# Shaping a nanobody against an archaeal TusA family sulfurtransferase

Target, a sulfurtransferase TusA family protein from a Candidatus Bathyarchaeota archaeon: MDRLILDARGKMCPWPVLLTSEKLKTIDSGALIEVIVDYPPAKENVVRFAEMKGHVVVDVKEENGQWRIIIKKS

Starting nanobody: QVQLVESGGGLVQAGGSLRLSCAASERIDSIDGMGWFRQAPGKEREFVAAIIIRDGTTDYADSVKGRFTISRDNNKNTISLQMNSLKPEDTAVYYCAAVSIKNYGGRDDFFFHWGQGTQVTVSS

Computed backbone of the complex, before any changes:
């Protein structure tokens, strides 16, 4: 199961959202990306952004102060 | 509506320096983040450097750390990117970006703005 990974650790708001937006432009509908953040407001902003754009947040996994956000591009 | 205009690109030999500027059409203290991205031919646009406008916090791509410095000029509504020790792999179109997050009734809206780009070419 290959999915594109966007490593946005170390990035504070608003940058993870812009990076997510740009990476999503590079994939086809139905494909998955995994966005990794380590800043709680960034996690919330990425999730909200994906949902506002009509994508599906399939999962959000928390490990060691990091979040892996799995987004399916609609 | 924010408009961004880049300047300062050009041709330079490896090891040289350039300074890019980005002017915003409105005061940048209403913008949450500004930064620089670049795109080489046949490649995806990639992050280079960013500054959080309110507190001046900076961030850099690993490939440019120690060589590039982003700064903000509060009086001119501009950000700048000082690029030192340039390498041929830094050759790209450099884009200024601005991001604002506006909260309306507990819901965030996201506003992205891009400049038209300025070419940086580093010859060996």
């Amino acid at each position: 199961m290959d999915r594109l990974i966007l490593d946005a650790r170390g990035k504070m708001c608003p940058w993870p959202v812009l990076l997510t937006s740009e990476k999503l432009k590079t994939i086809d509908s139905g494909a998955l990306i995994e966005v990794i953040v380590d800043y709680p407001p960034a996690k919330e902003n990425v999730v909200r952004f994906a949902e506002m754009k009509g994508h599906v947040v399939v999962d959000v996994k928390e490990e060691n102060g990091q979040w892996r956000i799995i987004i399916k591009k609609s | 509506q924010v408009q961004l205009v880049e300047s300062g690109g050009g041709l330079v030999q490896a090891g040289g320096s350039l300074r890019l500027s980005c002017a915003a059409s409105e005061r940048i203290d209403s913008i949450d983040g500004m930064g620089w991205f670049r795109q080489a031919p046949g490649k995806e646009r990639e992050f280079v450097a960013a500054i959080i406008i309110r507190d001046g916090t900076t961030d850099y791509a690993d490939s440019v750390k120690g060589r590039f410095t982003i700064s903000r000029d509060n009086n001119k509504n501009t950000i700048s990117l000082q690029m030192n020790s340039l390498k041929p792999e830094d050759t790209a179109v450099y884009y200024c970006a601005a991001v604002s997050i506006k909260n309306y009734g507990g819901r965030d809206d996201f506003f992205f703005h891009w400049g038209q780009g300025t070419q940086v070419t580093v010859s060996s």

The site comprises a target loop running from Gly10 to Pro14, the following helix with Trp15, Val17, Leu18, Leu19 and Glu22, and another helical stretch bearing Asn45, Arg48, Phe49 and Met52. The nanobody covers this largely hydrophobic surface with both CDRs and framework. Its Phe37 lies against Trp15 and the two leucines, while its CDR3 residues Phe110 and Phe112 span the helices.

Numbering is sequential along each chain, without an antibody scheme. Every structure and outcome here comes from computation, and none has been measured in an experiment. Each step mutates the best nanobody so far, the incumbent, and is judged against it.

## Around target Pro14 and Trp15

Step 1 pairs Gly33Arg in CDR1 with Ala50Phe in CDR2 and is predicted to destabilize the complex severely. In the incumbent, Gly33 grazes target Pro14 and Trp15, and Ala50 rests on that tryptophan. Large side chains may not fit here, but the variant cannot be placed reliably, so its contacts are unknown.

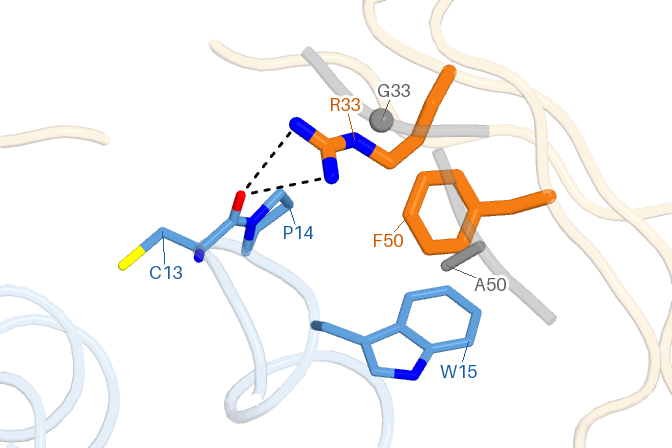
Gly33Arg and Ala50Phe, with old side chains in gray, new ones in orange, and target Cys13, Pro14 and Trp15 in blue. These views use one predicted model apiece and draw its polar contacts as dashes; the text counts only contacts that most of the models share.

Step 2, Gly35Pro in CDR1 with Val99Ser in CDR3, is computed to be strongly unfavorable. Val99 ordinarily meets target Pro14, Trp15 and Leu18, and Gly35 just reaches Trp15. No dependable pose emerges. Serine would bring a hydroxyl to a nonpolar patch, and proline could distort the backbone.

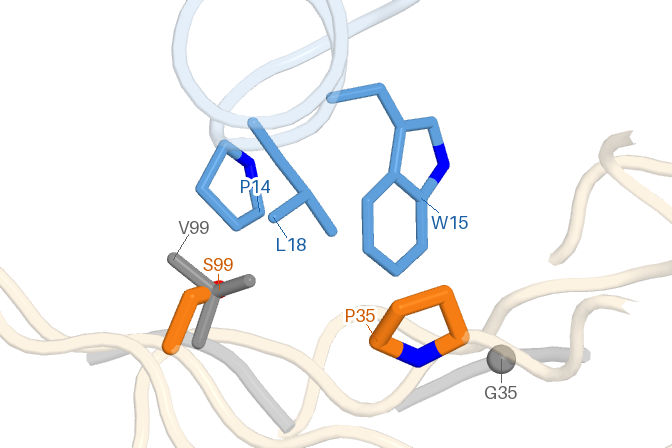
Val99Ser and Gly35Pro beside target Pro14, Trp15 and Leu18.

## CDR3 across the helices, with neighboring loops

In step 3, Ile52Phe in CDR2 joins Arg107Glu and Phe110Asp in CDR3, and the predicted destabilization is large. Binder Ile52 had covered target Met12, Arg107 had brushed target Met52, and Phe110 had sat among Val17, Asn45, Phe49 and Met52. The new arrangement is uncertain, though a carboxylate seems a poor substitute for a ring on so greasy a surface.

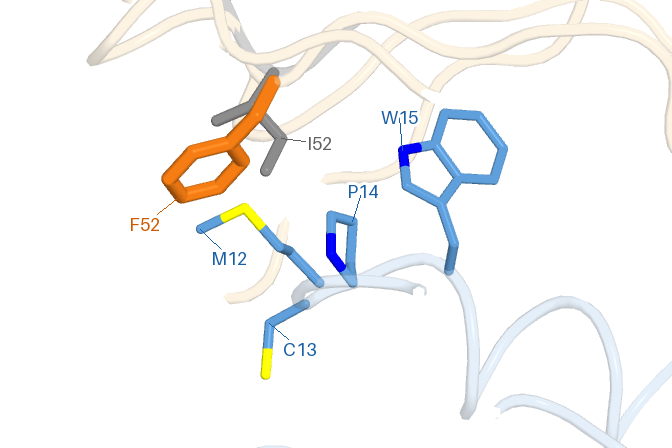
Ile52Phe near target Met12, Cys13, Pro14 and Trp15.

Gly33Ile, Asp108Leu and Phe110Tyr make up step 4, which is computed to be highly unfavorable. Asp108 starts at the rim, lightly touching target Asn45, Arg48 and Met52. Tyrosine preserves the ring at 110, yet the variant finds no convincing position. Its added hydroxyl, the lost charge at 108 or crowding at 33 could each be responsible.

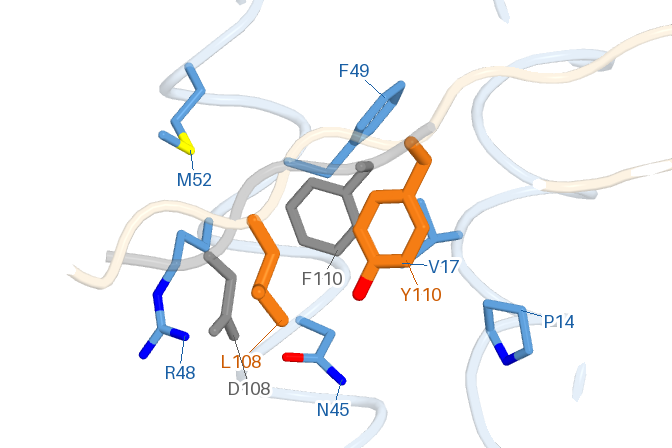
Phe110Tyr and Asp108Leu with target Val17, Asn45, Arg48, Phe49 and Met52.

Step 5 combines Arg107Glu, Phe110Glu and Phe112Pro and is predicted to destabilize the complex greatly. The incumbent's Phe112 lies against target Val17, Leu18, Ser21 and Phe49, so both rings spanning the helices disappear at once. That loss plausibly explains why the model cannot settle on a pose.

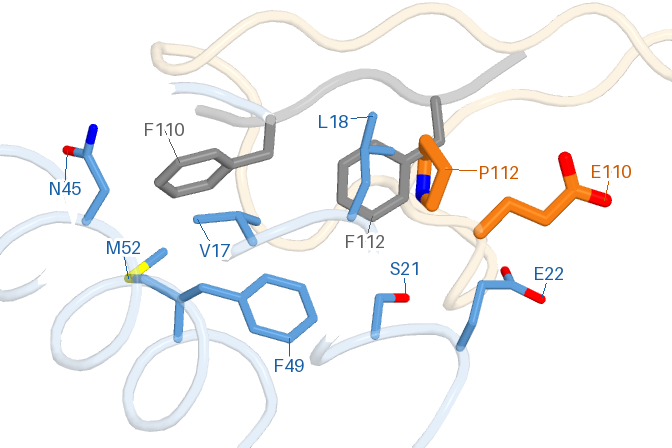
Phe112Pro and Phe110Glu opposite target Val17, Leu18, Ser21, Asn45 and Phe49.

For step 6, Gly33Val, Arg107Glu and Phe110Gly together are computed to be very unfavorable. Glycine leaves nothing to cover target Val17 and Phe49 from position 110, while valine adds bulk near Pro14. Either could matter, and there is no trustworthy geometry to distinguish them from the charge reversal at 107.

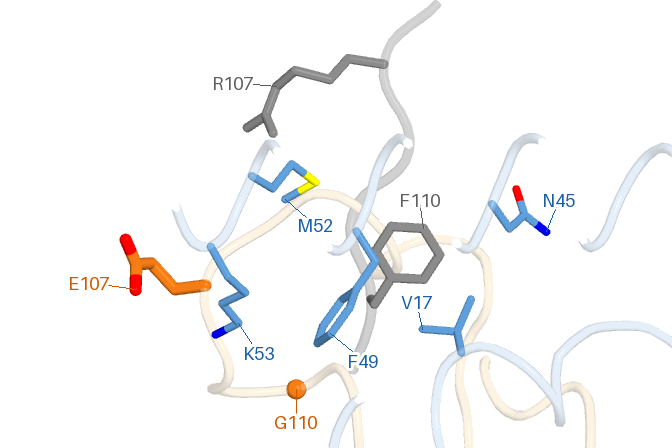
Phe110Gly and Arg107Glu, laid onto the earlier design's pose, with target Val17, Asn45, Phe49, Met52 and Lys53.

Step 7 introduces Val99Ile and Phe112Pro, giving a complex predicted to be far less stable. Isoleucine enlarges a side chain already touching target Pro14, Trp15 and Leu18. Proline removes an aromatic ring and constrains the CDR3 backbone. With the placement unresolved, neither mutation can take the blame alone.

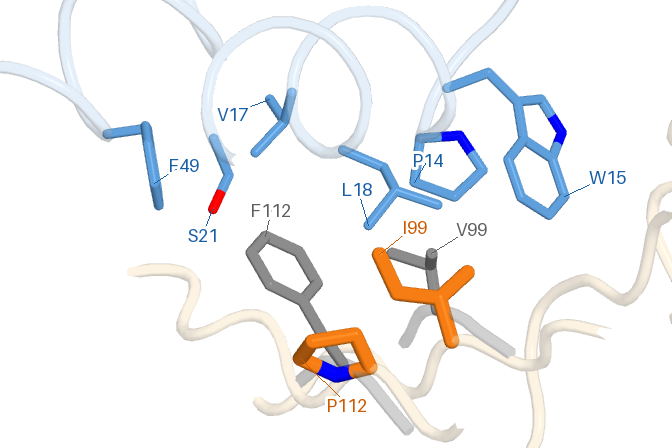
Val99Ile and Phe112Pro alongside target Pro14, Trp15, Val17, Leu18 and Phe49.

Step 8 makes Asp59Glu in CDR2, Val99Leu and Phe110Tyr, a set computed to be strongly unfavorable. Asp59 forms a salt bridge with target Lys11 in the incumbent. Each replacement keeps its chemical class, but no credible pose results, suggesting that length and shape matter at one or more of these positions.

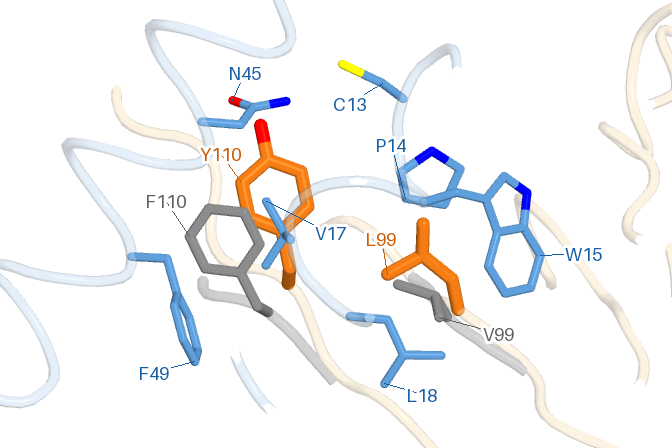
Phe110Tyr and Val99Leu, superimposed on the earlier design's pose, near target Pro14, Trp15, Val17, Leu18 and Phe49.

With Arg107Met and Phe112Val, step 9 is predicted to destabilize the complex, though less drastically than the preceding steps. Valine is hydrophobic but probably too short to reach from target Leu18 across to Phe49 as phenylalanine does. The new contacts cannot be established, and the starting nanobody remains the incumbent.

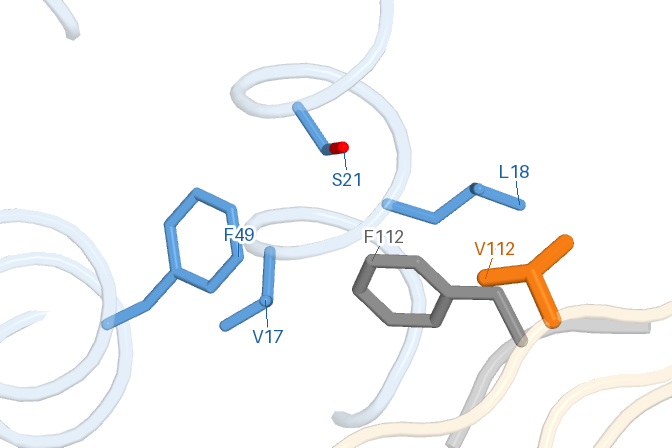
Phe112Val facing target Val17, Leu18, Ser21 and Phe49.

## CDR2 beside target Trp15, with changes in CDR3

Step 10, Ala50Gly with Ile101Asn in CDR3, is computed to be favorable, and both mutations pass into the new incumbent. Gly50 only skims target Trp15, where alanine had packed, and Asn101 gives up isoleucine's contact with Pro14 without finding a steady partner. Binder Phe47 now meets Trp15, while Val99 loses it. Removing the methyl may let the tryptophan settle differently, but these contacts do not fully explain the gain, and neither mutation is tested alone.

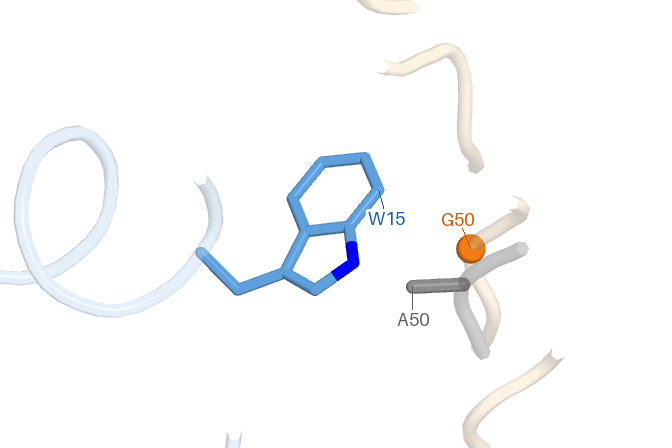
Ala50Gly next to target Trp15.

Step 11 applies Gly50Ser, Asp108Thr and Phe112Val and is predicted to destabilize the complex sharply. Ser50 restores packing against target Trp15. The salt bridge that Asp108 makes with target Arg48 in this incumbent dwindles to a glancing threonine contact, and Val112 retains only Leu18. Binder Phe47 loses Lys11 and Trp15, and Phe110 loses Val17. A new hydrogen bond from binder Trp114 to target Glu22 apparently cannot offset such widespread loosening.

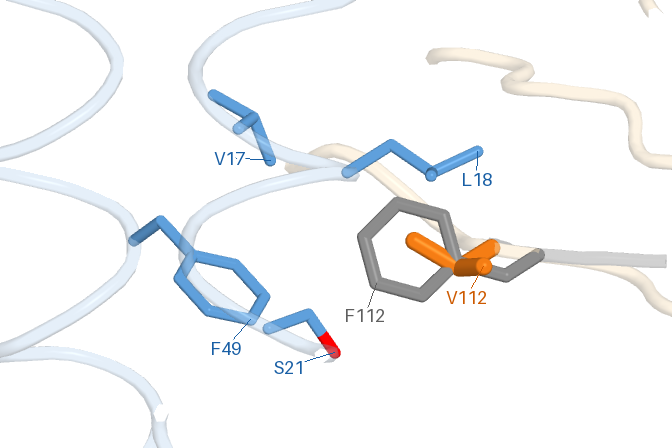
Phe112Val among target Val17, Leu18, Ser21 and Phe49.

In step 12, Gly50Arg, Ile52Leu and Asp109Ala are computed to be highly unfavorable. Beforehand, binder Ile52 contacts target Met12, and Asp109 in CDR3 leans on target Met52. No reliable pose is available afterward. A long, charged arginine beside target Trp15 is a reasonable suspect, since every variant that enlarges position 50 fares poorly, albeit always with other mutations.

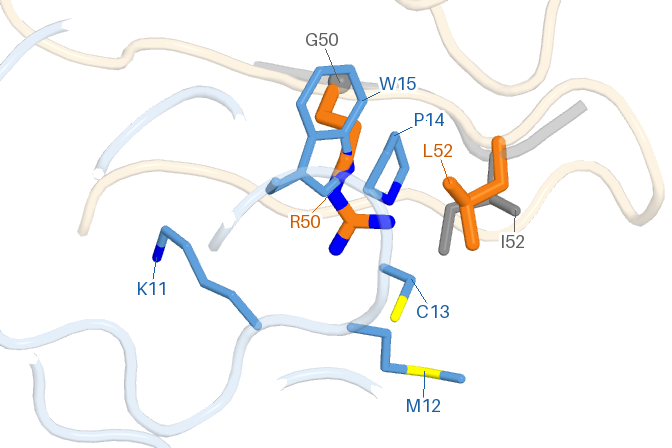
Ile52Leu and Gly50Arg, overlaid on the earlier design's pose, with target Lys11 through Trp15.

## CDR1 and the CDR3 aromatics

Asp32Tyr, Gly33Met and Phe110His, in step 13, bring a large predicted destabilization. Asp32 of CDR1 had rested on target Pro14, and this incumbent's Phe110 on Val17 and Asn45. Histidine offers a smaller, more polar ring, and the enlarged CDR1 may crowd the target loop, although the model is too uncertain to show either effect.

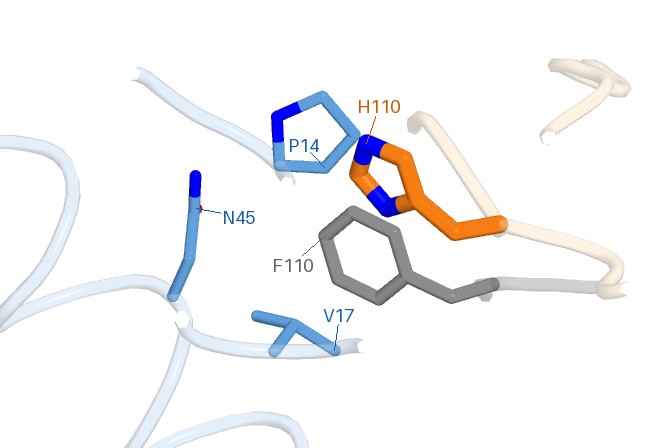
Phe110His near target Pro14, Val17 and Asn45.

Step 14 brings Asp32Arg, Gly35Leu and Phe112Gln and is computed to be very unfavorable. The CDR1 mutations add bulk beside target Pro14 and Trp15, while glutamine puts a polar amide where a ring had covered Val17, Leu18 and Phe49. Both changes in character could hurt, but again no clear pose emerges.

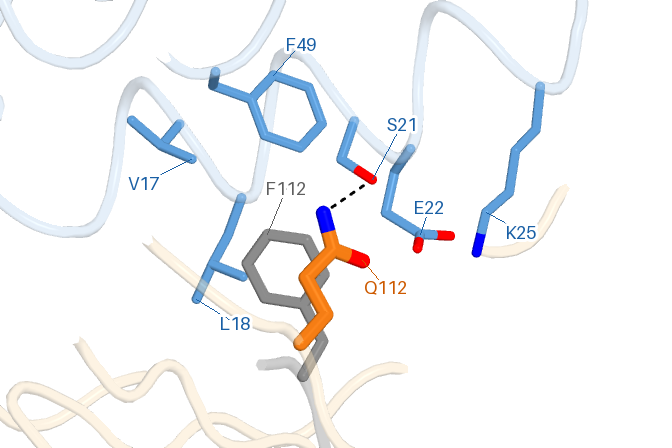
Phe112Gln with target Val17, Leu18, Ser21, Glu22, Lys25 and Phe49.

## From target Arg48 across to the Lys11 loop

Step 15, Asp108Val with Phe112Pro, is predicted to destabilize the complex. Valine cannot keep the salt bridge and merely brushes target Arg48. Pro112 holds on to target Leu18 and Phe49 but loses Val17 and Ser21, and Phe110 also leaves Val17. Binder Trp114 gains a hydrogen bond to target Glu22, which, as in step 11, seems insufficient to make up for thinner packing.

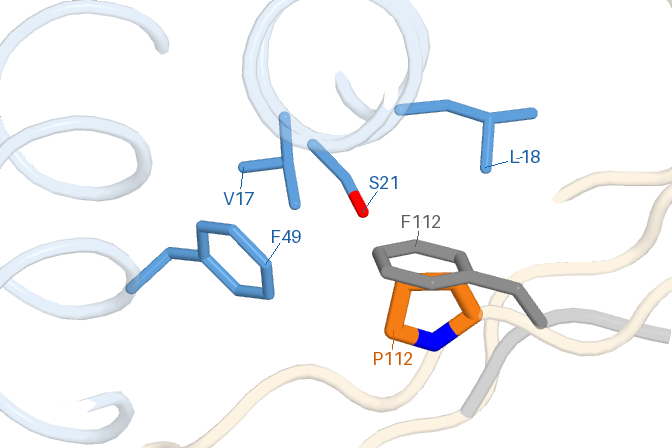
Phe112Pro against target Val17, Leu18, Ser21 and Phe49.

Step 16, comprising Asp59Tyr, Val99Ala and Asp108Ser, is predicted to stabilize the complex, and all three mutations are kept. In the preceding incumbent, Asp59 only grazes target Gly10, Lys11 and Trp15. Tyrosine packs against Lys11 and Trp15 and hydrogen bonds to the Met12 backbone. Ala99 keeps target Pro14 but releases Leu18, and Ser108 exchanges the Arg48 salt bridge for a hydrogen bond.

The framework contacts shift too. Binder Phe37 reaches target Glu22, and binder Arg45 forms a salt bridge with that glutamate, though near the like charge of target Lys25. Binder Phe47 loses Lys11, and Trp114 loses Leu18. The tyrosine is an attractive explanation, since its ring and hydroxyl suit a loop offering both nonpolar surface and exposed backbone, but its contribution is not isolated.

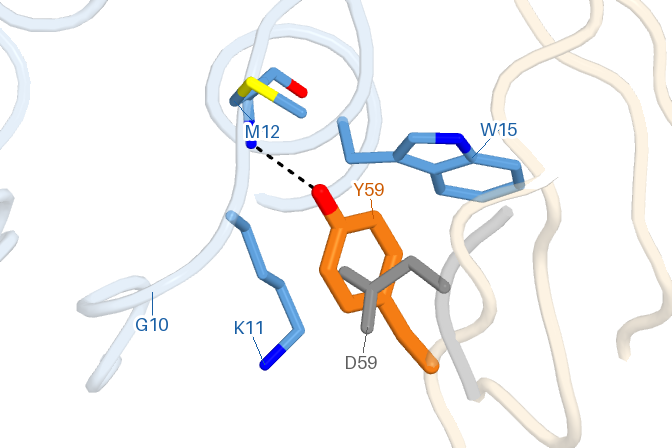
Asp59Tyr beside target Gly10, Lys11, Met12 and Trp15.

## The whole interface

The best design carries Ala50Gly, Asp59Tyr, Val99Ala, Ile101Asn and Asp108Ser, and is computed to be far more favorable than the start, with a confidently modelled interface.

Final nanobody: QVQLVESGGGLVQAGGSLRLSCAASERIDSIDGMGWFRQAPGKEREFVAGIIIRDGTTYYADSVKGRFTISRDNNKNTISLQMNSLKPEDTAVYYCAAASNKNYGGRSDFFFHWGQGTQVTVSS

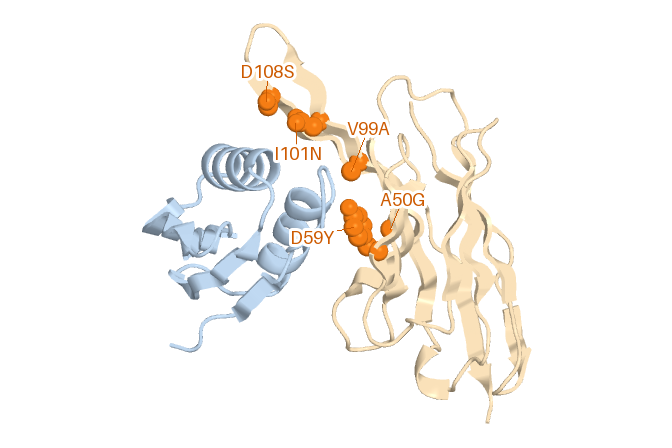
The final complex, with the target in pale blue, the binder in pale orange, and side chains that differ from the start as orange spheres.

Because every step changes several residues, preferences at single positions remain inferences. The predictions favor keeping binder Phe110 and Phe112 over the helical patch around target Val17 and Phe49. They also favor a hydrophobic surround for target Trp15, supplied by binder Phe37, Phe47, Ile52 and Tyr59, with small residues at 33, 35, 50 and 99. At the edges, the favored design offers a polar partner at 108 for target Arg48, and binder Arg45 for target Glu22.

The changes to avoid, on these predictions, are replacing either CDR3 phenylalanine, adding bulk at the small positions facing target Pro14 and Trp15, and putting a purely hydrophobic side chain at binder position 108.